Scientist: The target is the Activator of Hsp90 ATPase homologue 1/2-like C-terminal domain-containing protein from Nocardia terpenica: MSADDTVTNLRRPPVRQSVLVRSTRPHTFDTFVRTLGTWWPLVPYSAGREQVREVRFDRFVGGRVYEIRSDGTEFDWGRVLSWDPPHRFTLTWTMTSAPTEVELSFTELAPALTRVTVEHRGWDKLTDDELAAACALPGGYTGGAYDLGWAHILRCLVSAVEGADPCDVDA

The starting nanobody, numbered sequentially along its chain, is: QVQLQESGGGLVQPGGSLRLSCAASGSDIRYAYVGWYRQAPGKQREPVAISLSEGVTFYAEPVKGRFTISRDNAQNKVYLQMNSLKPEDTAVYYCWLFDFELRKPSWGQGTQVTVSS

In silico complex, binder last:
């Protein structure tokens, strides 16, 4: 039977990754948004790579999330669609060929234990060639560059919040 | 404006090796994602290896441990070292590149790899 009804319209489901962080929800949320440029693995997950000097996060609906490079030029990562600290926020993600959407959720599991979940969606807006650049490998949509990239990024967040050493993408 | 030219394909016996090369112009590979895809007859093009940076690479499961992607930043080239080749590896291999400033992928014309006795 076809999966083409109201329940099964997800031809390209979201990329979803989670980590557990041994800290309070407010501290975890604040580390994410206030110190983004210090913990985010700018190589390879930025346009400017080694030239990025700062990442700014305007913490309000309509605000920019953007990198500032050593020559003063800027490059937008996205814009804030929703803002609900310390629980969640949503961004447009403009680093893809067509804009996609990233949601960060912070769930308090215990007073000093927070689950951080990223959901990156809107992949149906990309052509197959554009998706190949974004989500492919190894062997398809699941386990591709953004799926593994978000896992890497979230491990770096854990390190930043918990004061541990740098993260490694090699899984 | 980005142009990618593959070379190094050919006929090889099972168990043999080949090294594919991709020369890029119009984009600096240091600031790009690069990779290799392949397409076997009657099948869709599939990813083989992707390099986000020198130290961040991903491989399709069937080629892990046998294929290695690498970069030569000085010559602006991308390589695919293919070892322990199998008949299943027979395909046209395509270089690709994603330039963040252009926000568009670019593709080469492809190079044929044939693995048969």

Colleague: All structures and effects here are computed, with outcomes drawn from comparing predicted interfaces rather than from measurements.

Scientist: What does p.Val56His + p.Phe58Tyr + p.Arg103Lys + p.Pro105Ala do to the nanobody's CDR2 and CDR3?

Colleague: It is predicted to impair binding. In the starting design, Val56 lies against target Pro44 and Val169, Phe58 against Leu137 and Leu148, and Pro105 against Glu130 and Ala133. Arg103 rests on target Phe75 and hydrogen-bonds with Thr94 and Ser97. The candidate cannot be placed reliably, and no single mutation can be blamed.

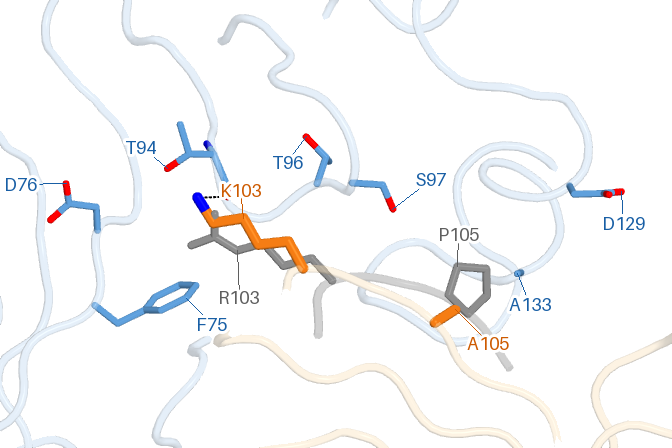
Binder mutations p.Arg103Lys + p.Pro105Ala near target Phe75, Thr94 and Ala133, with old side chains gray, new ones orange and target residues blue. Throughout, dashed lines are the polar contacts of just the one model drawn; the description keeps to bonds found in a majority of the models.

Scientist: How does p.Ser53Arg, in CDR2, fare?

Colleague: It scores far below the starting design. Ser53 only grazes target Val43, Pro44 and Arg49, and with arginine the binding mode becomes uncertain. A long, positive side chain may crowd this loop or repel Arg49.

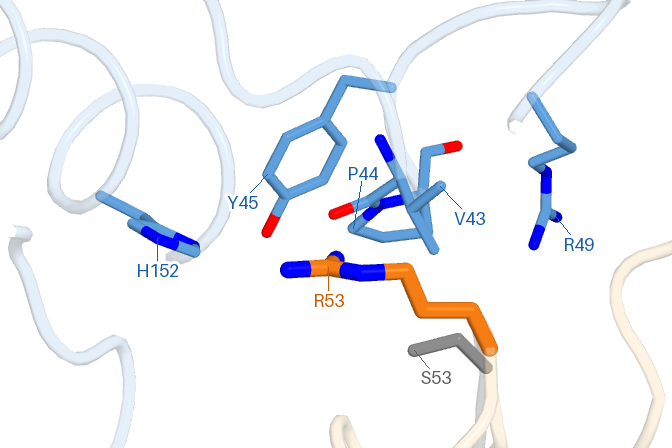
Binder p.Ser53Arg, overlaid on the earlier pose, beside target Val43, Pro44 and Arg49.

Scientist: And p.Ile29Val + p.Ala32Ser + p.Lys104Ser + p.Pro105Leu, across CDR1 and CDR3?

Colleague: That candidate is predicted to bind better and becomes the incumbent, the design to beat. Ala32 only brushes target Arg49, whereas Ser32 hydrogen-bonds to it through its own backbone. Leu105 keeps proline's contacts with target Glu130 and Ala133, while neither Val29 nor Ser104 holds a lasting contact. Binder Tyr37 gains a hydrogen bond to the Ala133 backbone, and Phe98 meets target Ser97 as Arg103 loses its bond there. The credit belongs to the set.

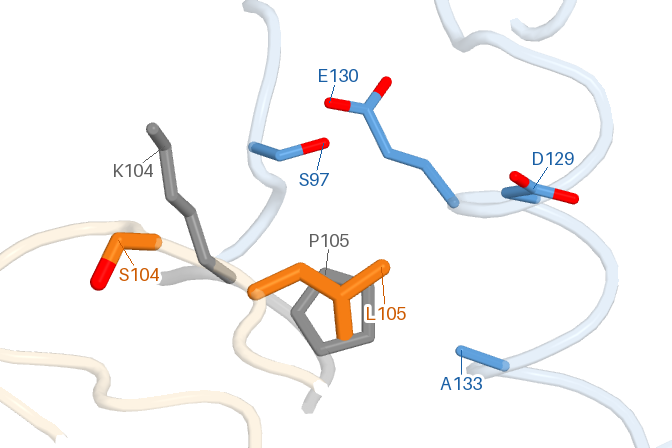
Binder p.Lys104Ser + p.Pro105Leu near target Ser97, Glu130 and Ala133.

Scientist: What about p.Arg30Lys in CDR1, which keeps the charge?

Colleague: It is predicted to be helpful, and is carried forward. Arg30 hardly reaches target Arg49, while Lys30 forms a salt bridge with neighboring Glu50. That charge pairing seems to outweigh the contacts lost elsewhere, including binder Tyr37's hydrogen bond to target Ala132.

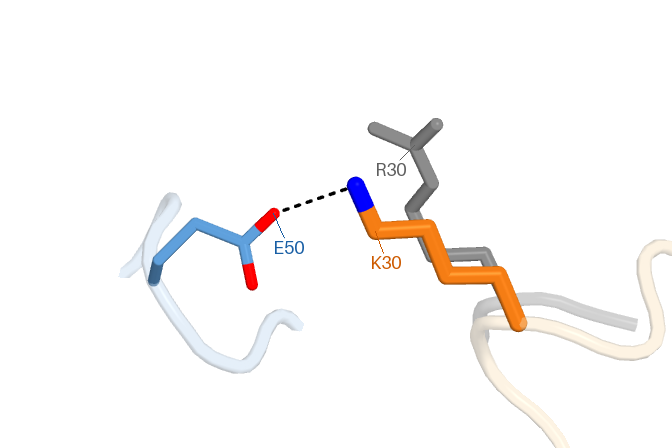
Binder p.Arg30Lys with target Glu50.

Scientist: What happens with p.Phe58Lys in CDR2?

Colleague: It underperforms the incumbent in silico. Phe58 covers the target's helical residues Ala145 and Leu148; lysine touches Leu137 and Leu148 instead. In this design, a flexible, charged chain may be a poorer cover for that nonpolar patch than the ring.

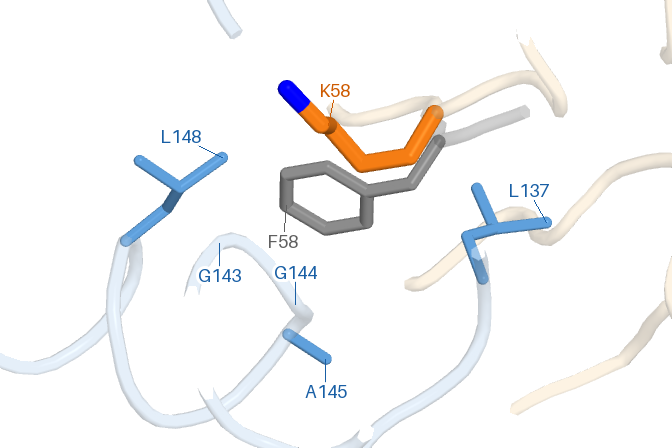
Binder p.Phe58Lys among target Leu137, Ala145 and Leu148.

Scientist: Suppose CDR3 takes p.Arg103Met.

Colleague: Predicted binding is much worse. In the incumbent, Arg103 lies against target Phe75 and Thr94 and hydrogen-bonds to the backbones of Asp76 and Thr94. Methionine gives no dependable complex. It is long but cannot donate those bonds, which probably matters.

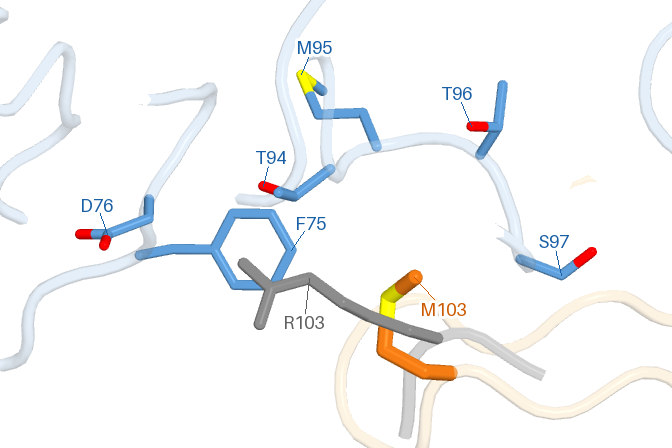
Binder p.Arg103Met near target Phe75, Asp76 and Thr94.

Scientist: How about p.Ser32Asp + p.Leu52Phe + p.Gly55Asn + p.Arg103Gln, spanning all three CDRs?

Colleague: The combination is predicted to be very harmful, and its placement is unresolved. Besides Arg103, it replaces Leu52, which nestles against target Pro44 and Tyr45 and bonds to Arg49 through its backbone. Ser32 and Gly55 only skim target Arg49 and Asp170, respectively, in this incumbent. Losing the arginine is a plausible cause, but the effects cannot be separated.

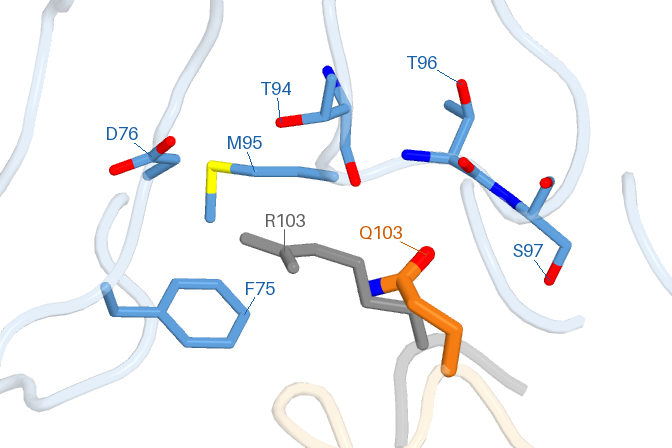
Binder p.Arg103Gln near target Phe75, Asp76 and Thr94.

Scientist: Where does p.Phe98His, in CDR3, come out?

Colleague: Far below the incumbent, with no trustworthy predicted arrangement. Phe98 sits against the target loop at Thr96 and Ser97. Histidine is smaller and more polar, so it may fill that space poorly or give CDR3 less support.

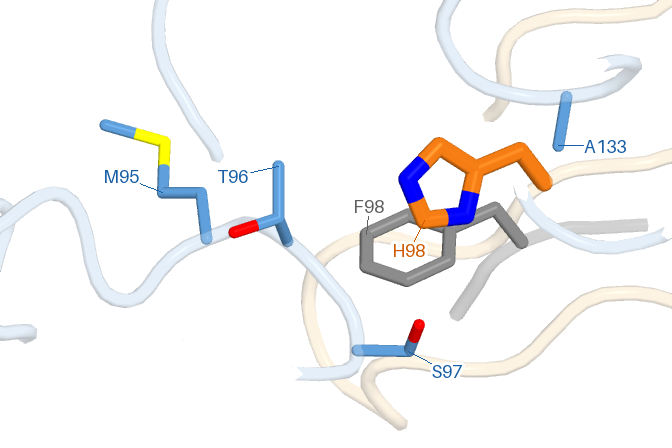
Binder p.Phe98His near target Thr96 and Ser97.

Scientist: And p.Trp96Val, at the base of CDR3?

Colleague: It is predicted to bind worse. Trp96 reaches Ala133 on a target helix, and valine appears too short to do so. Binder Tyr33 also loses its hydrogen bond to target Pro44, and Phe100 comes away from target Phe75, suggesting that the large ring helps position other residues.

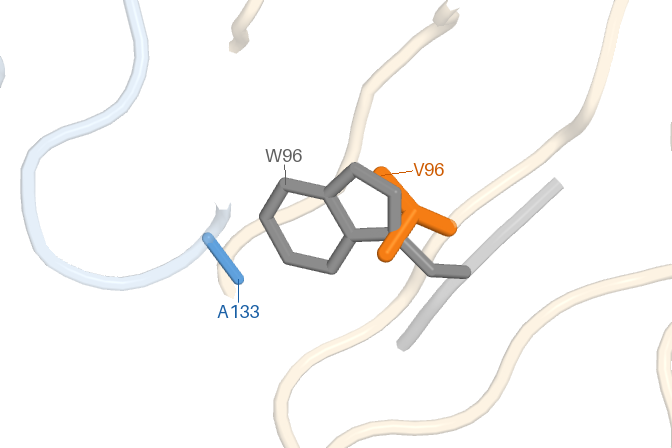
Binder p.Trp96Val with target Ala133.

Scientist: What does p.Tyr33Trp do in CDR1?

Colleague: It is predicted to improve binding greatly, making a new incumbent. Tyr33 offers a hydrogen bond to the backbone of target Pro44. Trp33 keeps that bond and also presses against Tyr45, Ala145 and Tyr146, so the broader ring plausibly fills space between the target's loop and helix. Binder Tyr37 regains its bond to Ala132, while some contacts disappear, including binder Phe58's with Ala145.

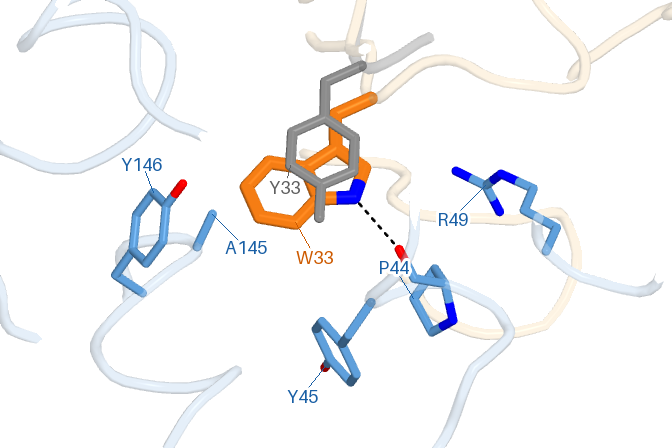
Binder p.Tyr33Trp among target Pro44, Tyr45, Ala145 and Tyr146.

Scientist: What does p.Arg103Gln do on its own?

Colleague: It underperforms in silico by a wide margin. Glutamine keeps the hydrogen bond to the backbone of target Thr94, but loses arginine's bond to Asp76 and its packing against Phe75 and Thr94. Binder Ser32 also lets go of target Arg49. Polarity alone seems insufficient without arginine's reach and flat, charged tip.

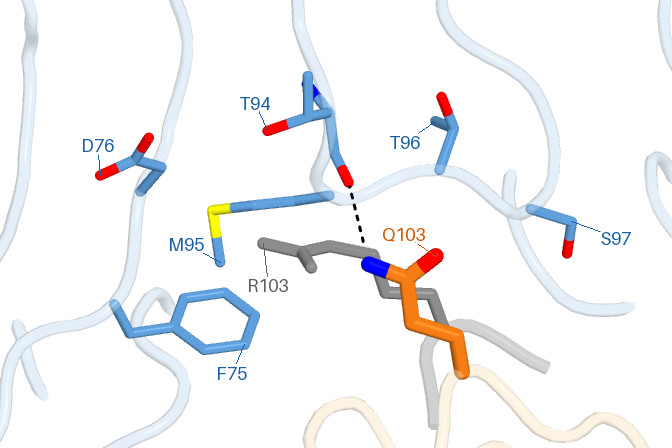
Binder p.Arg103Gln beside target Phe75, Asp76 and Thr94.

Scientist: How does p.Tyr31Gln, in CDR1, compare?

Colleague: It is predicted to be harmful. Tyr31 lies against target Arg49, while glutamine makes only glancing contact with Ala47 and Arg49. An aromatic face is a good partner for arginine, and losing it probably explains the drop.

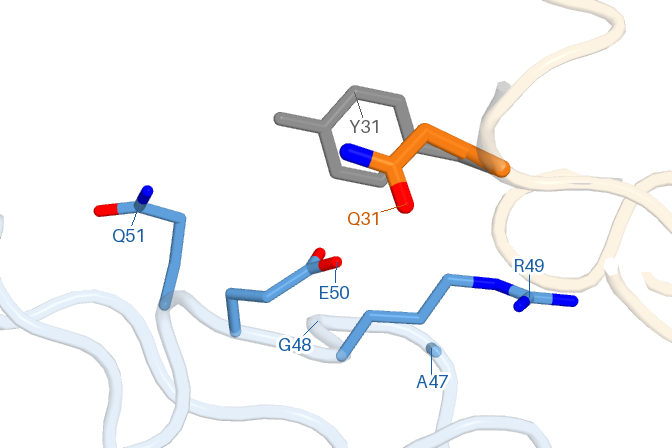
Binder p.Tyr31Gln along the target loop from Ala47 to Gln51.

Scientist: What about p.Phe58Lys on the present incumbent?

Colleague: Here it scores above the incumbent and is kept. Phe58 now touches only target Leu148, while lysine touches both Leu148 and Gly143. Binder Leu52 also picks up target Ala145, and Trp96 and Leu105 pick up Ala132. The only sequence difference from the earlier attempt is Trp33, which may have taken over the ring's job at Ala145. Lysine forms no salt bridge, so fit is a likelier explanation than charge.

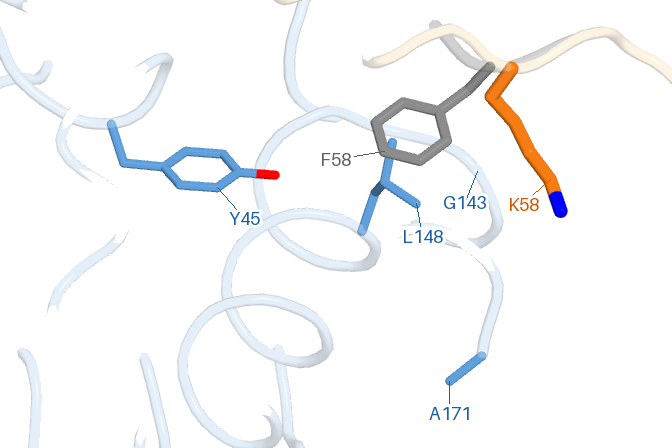
Binder p.Phe58Lys near target Gly143 and Leu148.

Scientist: And p.Tyr31Ala + p.Ser32Asp + p.Val56Gln + p.Trp96Met, across the three CDRs?

Colleague: That is predicted to impair binding severely, leaving no credible pose. In the incumbent, Tyr31 contacts target Arg49 and Gln51, Ser32 bonds to Arg49, Val56 touches Pro44 and Val169, and Trp96 covers Ala132 and Ala133. Removing two rings and making a nonpolar contact polar could all contribute, in unknown shares.

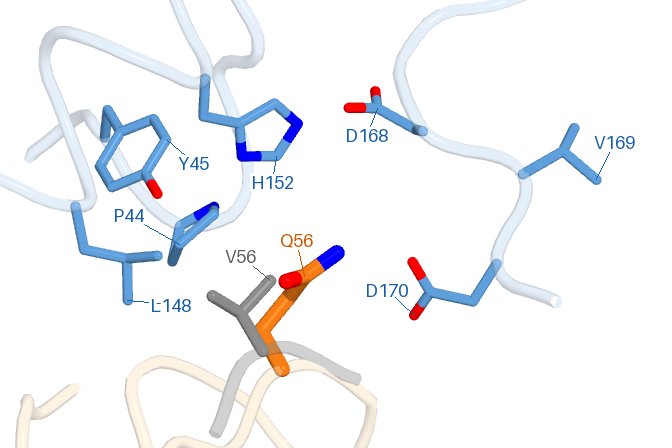
Binder p.Val56Gln near target Pro44 and Val169.

Scientist: How does p.Arg103Asn do?

Colleague: It scores far below the incumbent, and the complex cannot be modelled with confidence. Asparagine is even shorter than glutamine, and presumably cannot span target Phe75, Asp76 and Thr94 as arginine does.

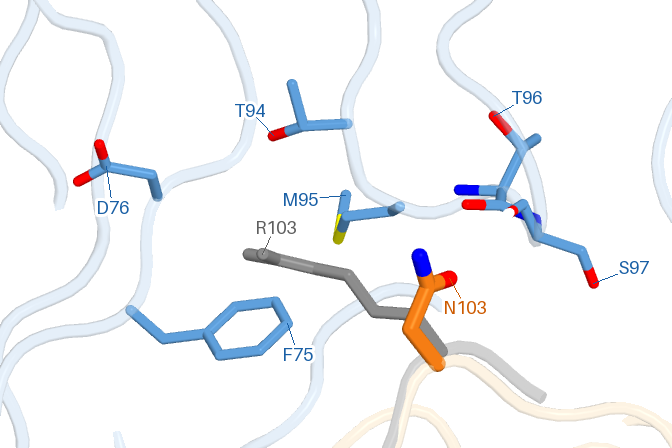
Binder p.Arg103Asn, overlaid on the earlier pose, near target Phe75, Asp76 and Thr94.

Scientist: What about p.Ser53Tyr in CDR2?

Colleague: It is predicted to bind much worse. Ser53 touches target Pro44, and tyrosine adds Val43. However, binder Ser32 loses its bond to Arg49, and Trp33 loses both its bond to Pro44 and its contact with Tyr45. Together with the arginine result, this suggests that bulk here disturbs CDR1's seating.

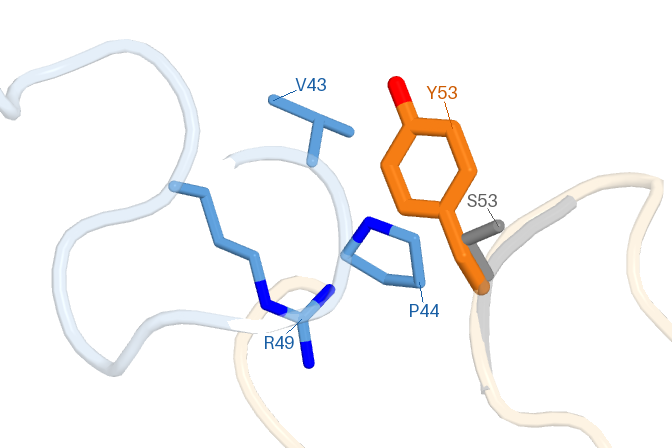
Binder p.Ser53Tyr beside target Val43, Pro44 and Arg49.

Scientist: Which design is best overall?

Colleague: The one carrying p.Ile29Val + p.Arg30Lys + p.Ala32Ser + p.Tyr33Trp + p.Phe58Lys + p.Lys104Ser + p.Pro105Leu. It far outperforms the start in silico, with a confidently predicted interface. Its sequence is: QVQLQESGGGLVQPGGSLRLSCAASGSDVKYSWVGWYRQAPGKQREPVAISLSEGVTKYAEPVKGRFTISRDNAQNKVYLQMNSLKPEDTAVYYCWLFDFELRSLSWGQGTQVTVSS

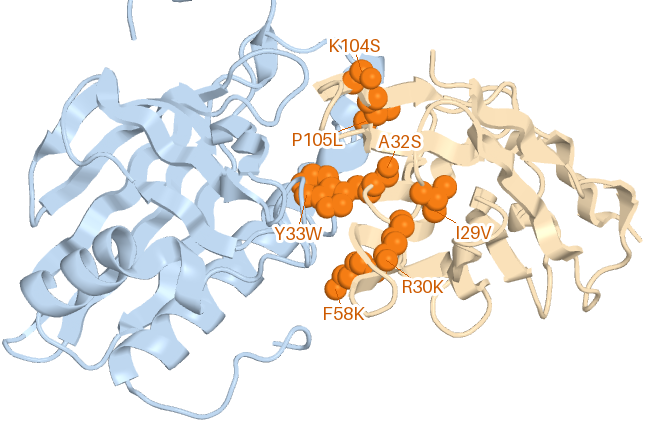
The whole final complex, with the target pale blue, the binder pale orange and side chains that differ from the start as orange spheres.

Scientist: So what does this target want from a binder?

Colleague: Along the target loop from Pro44 to Gln51, the predictions favor binder Lys30 to pair with Glu50, an aromatic at 31 against Arg49, and Trp33 bridging to Ala145 and Tyr146. Binder Leu52 and Val56 add nonpolar contacts, though neither is tested alone, and position 53 does best small. Lysine at 58 is favored only with Trp33 present.

In CDR3, they favor arginine at 103 to reach target Phe75 and the Asp76 and Thr94 backbones, along with large nonpolar rings at 96 and 98. Binder Glu101 pairs with target Arg69, and framework Tyr37, Arg45 and Trp107 meet the helix around Asp129 and Ala132, although those positions are never varied.

The predictions argue against replacing Arg103, swapping the rings at 31, 96 or 98 for smaller or more polar groups, and adding bulk at 53, where an extra contact comes at the expense of CDR1's hydrogen bonds.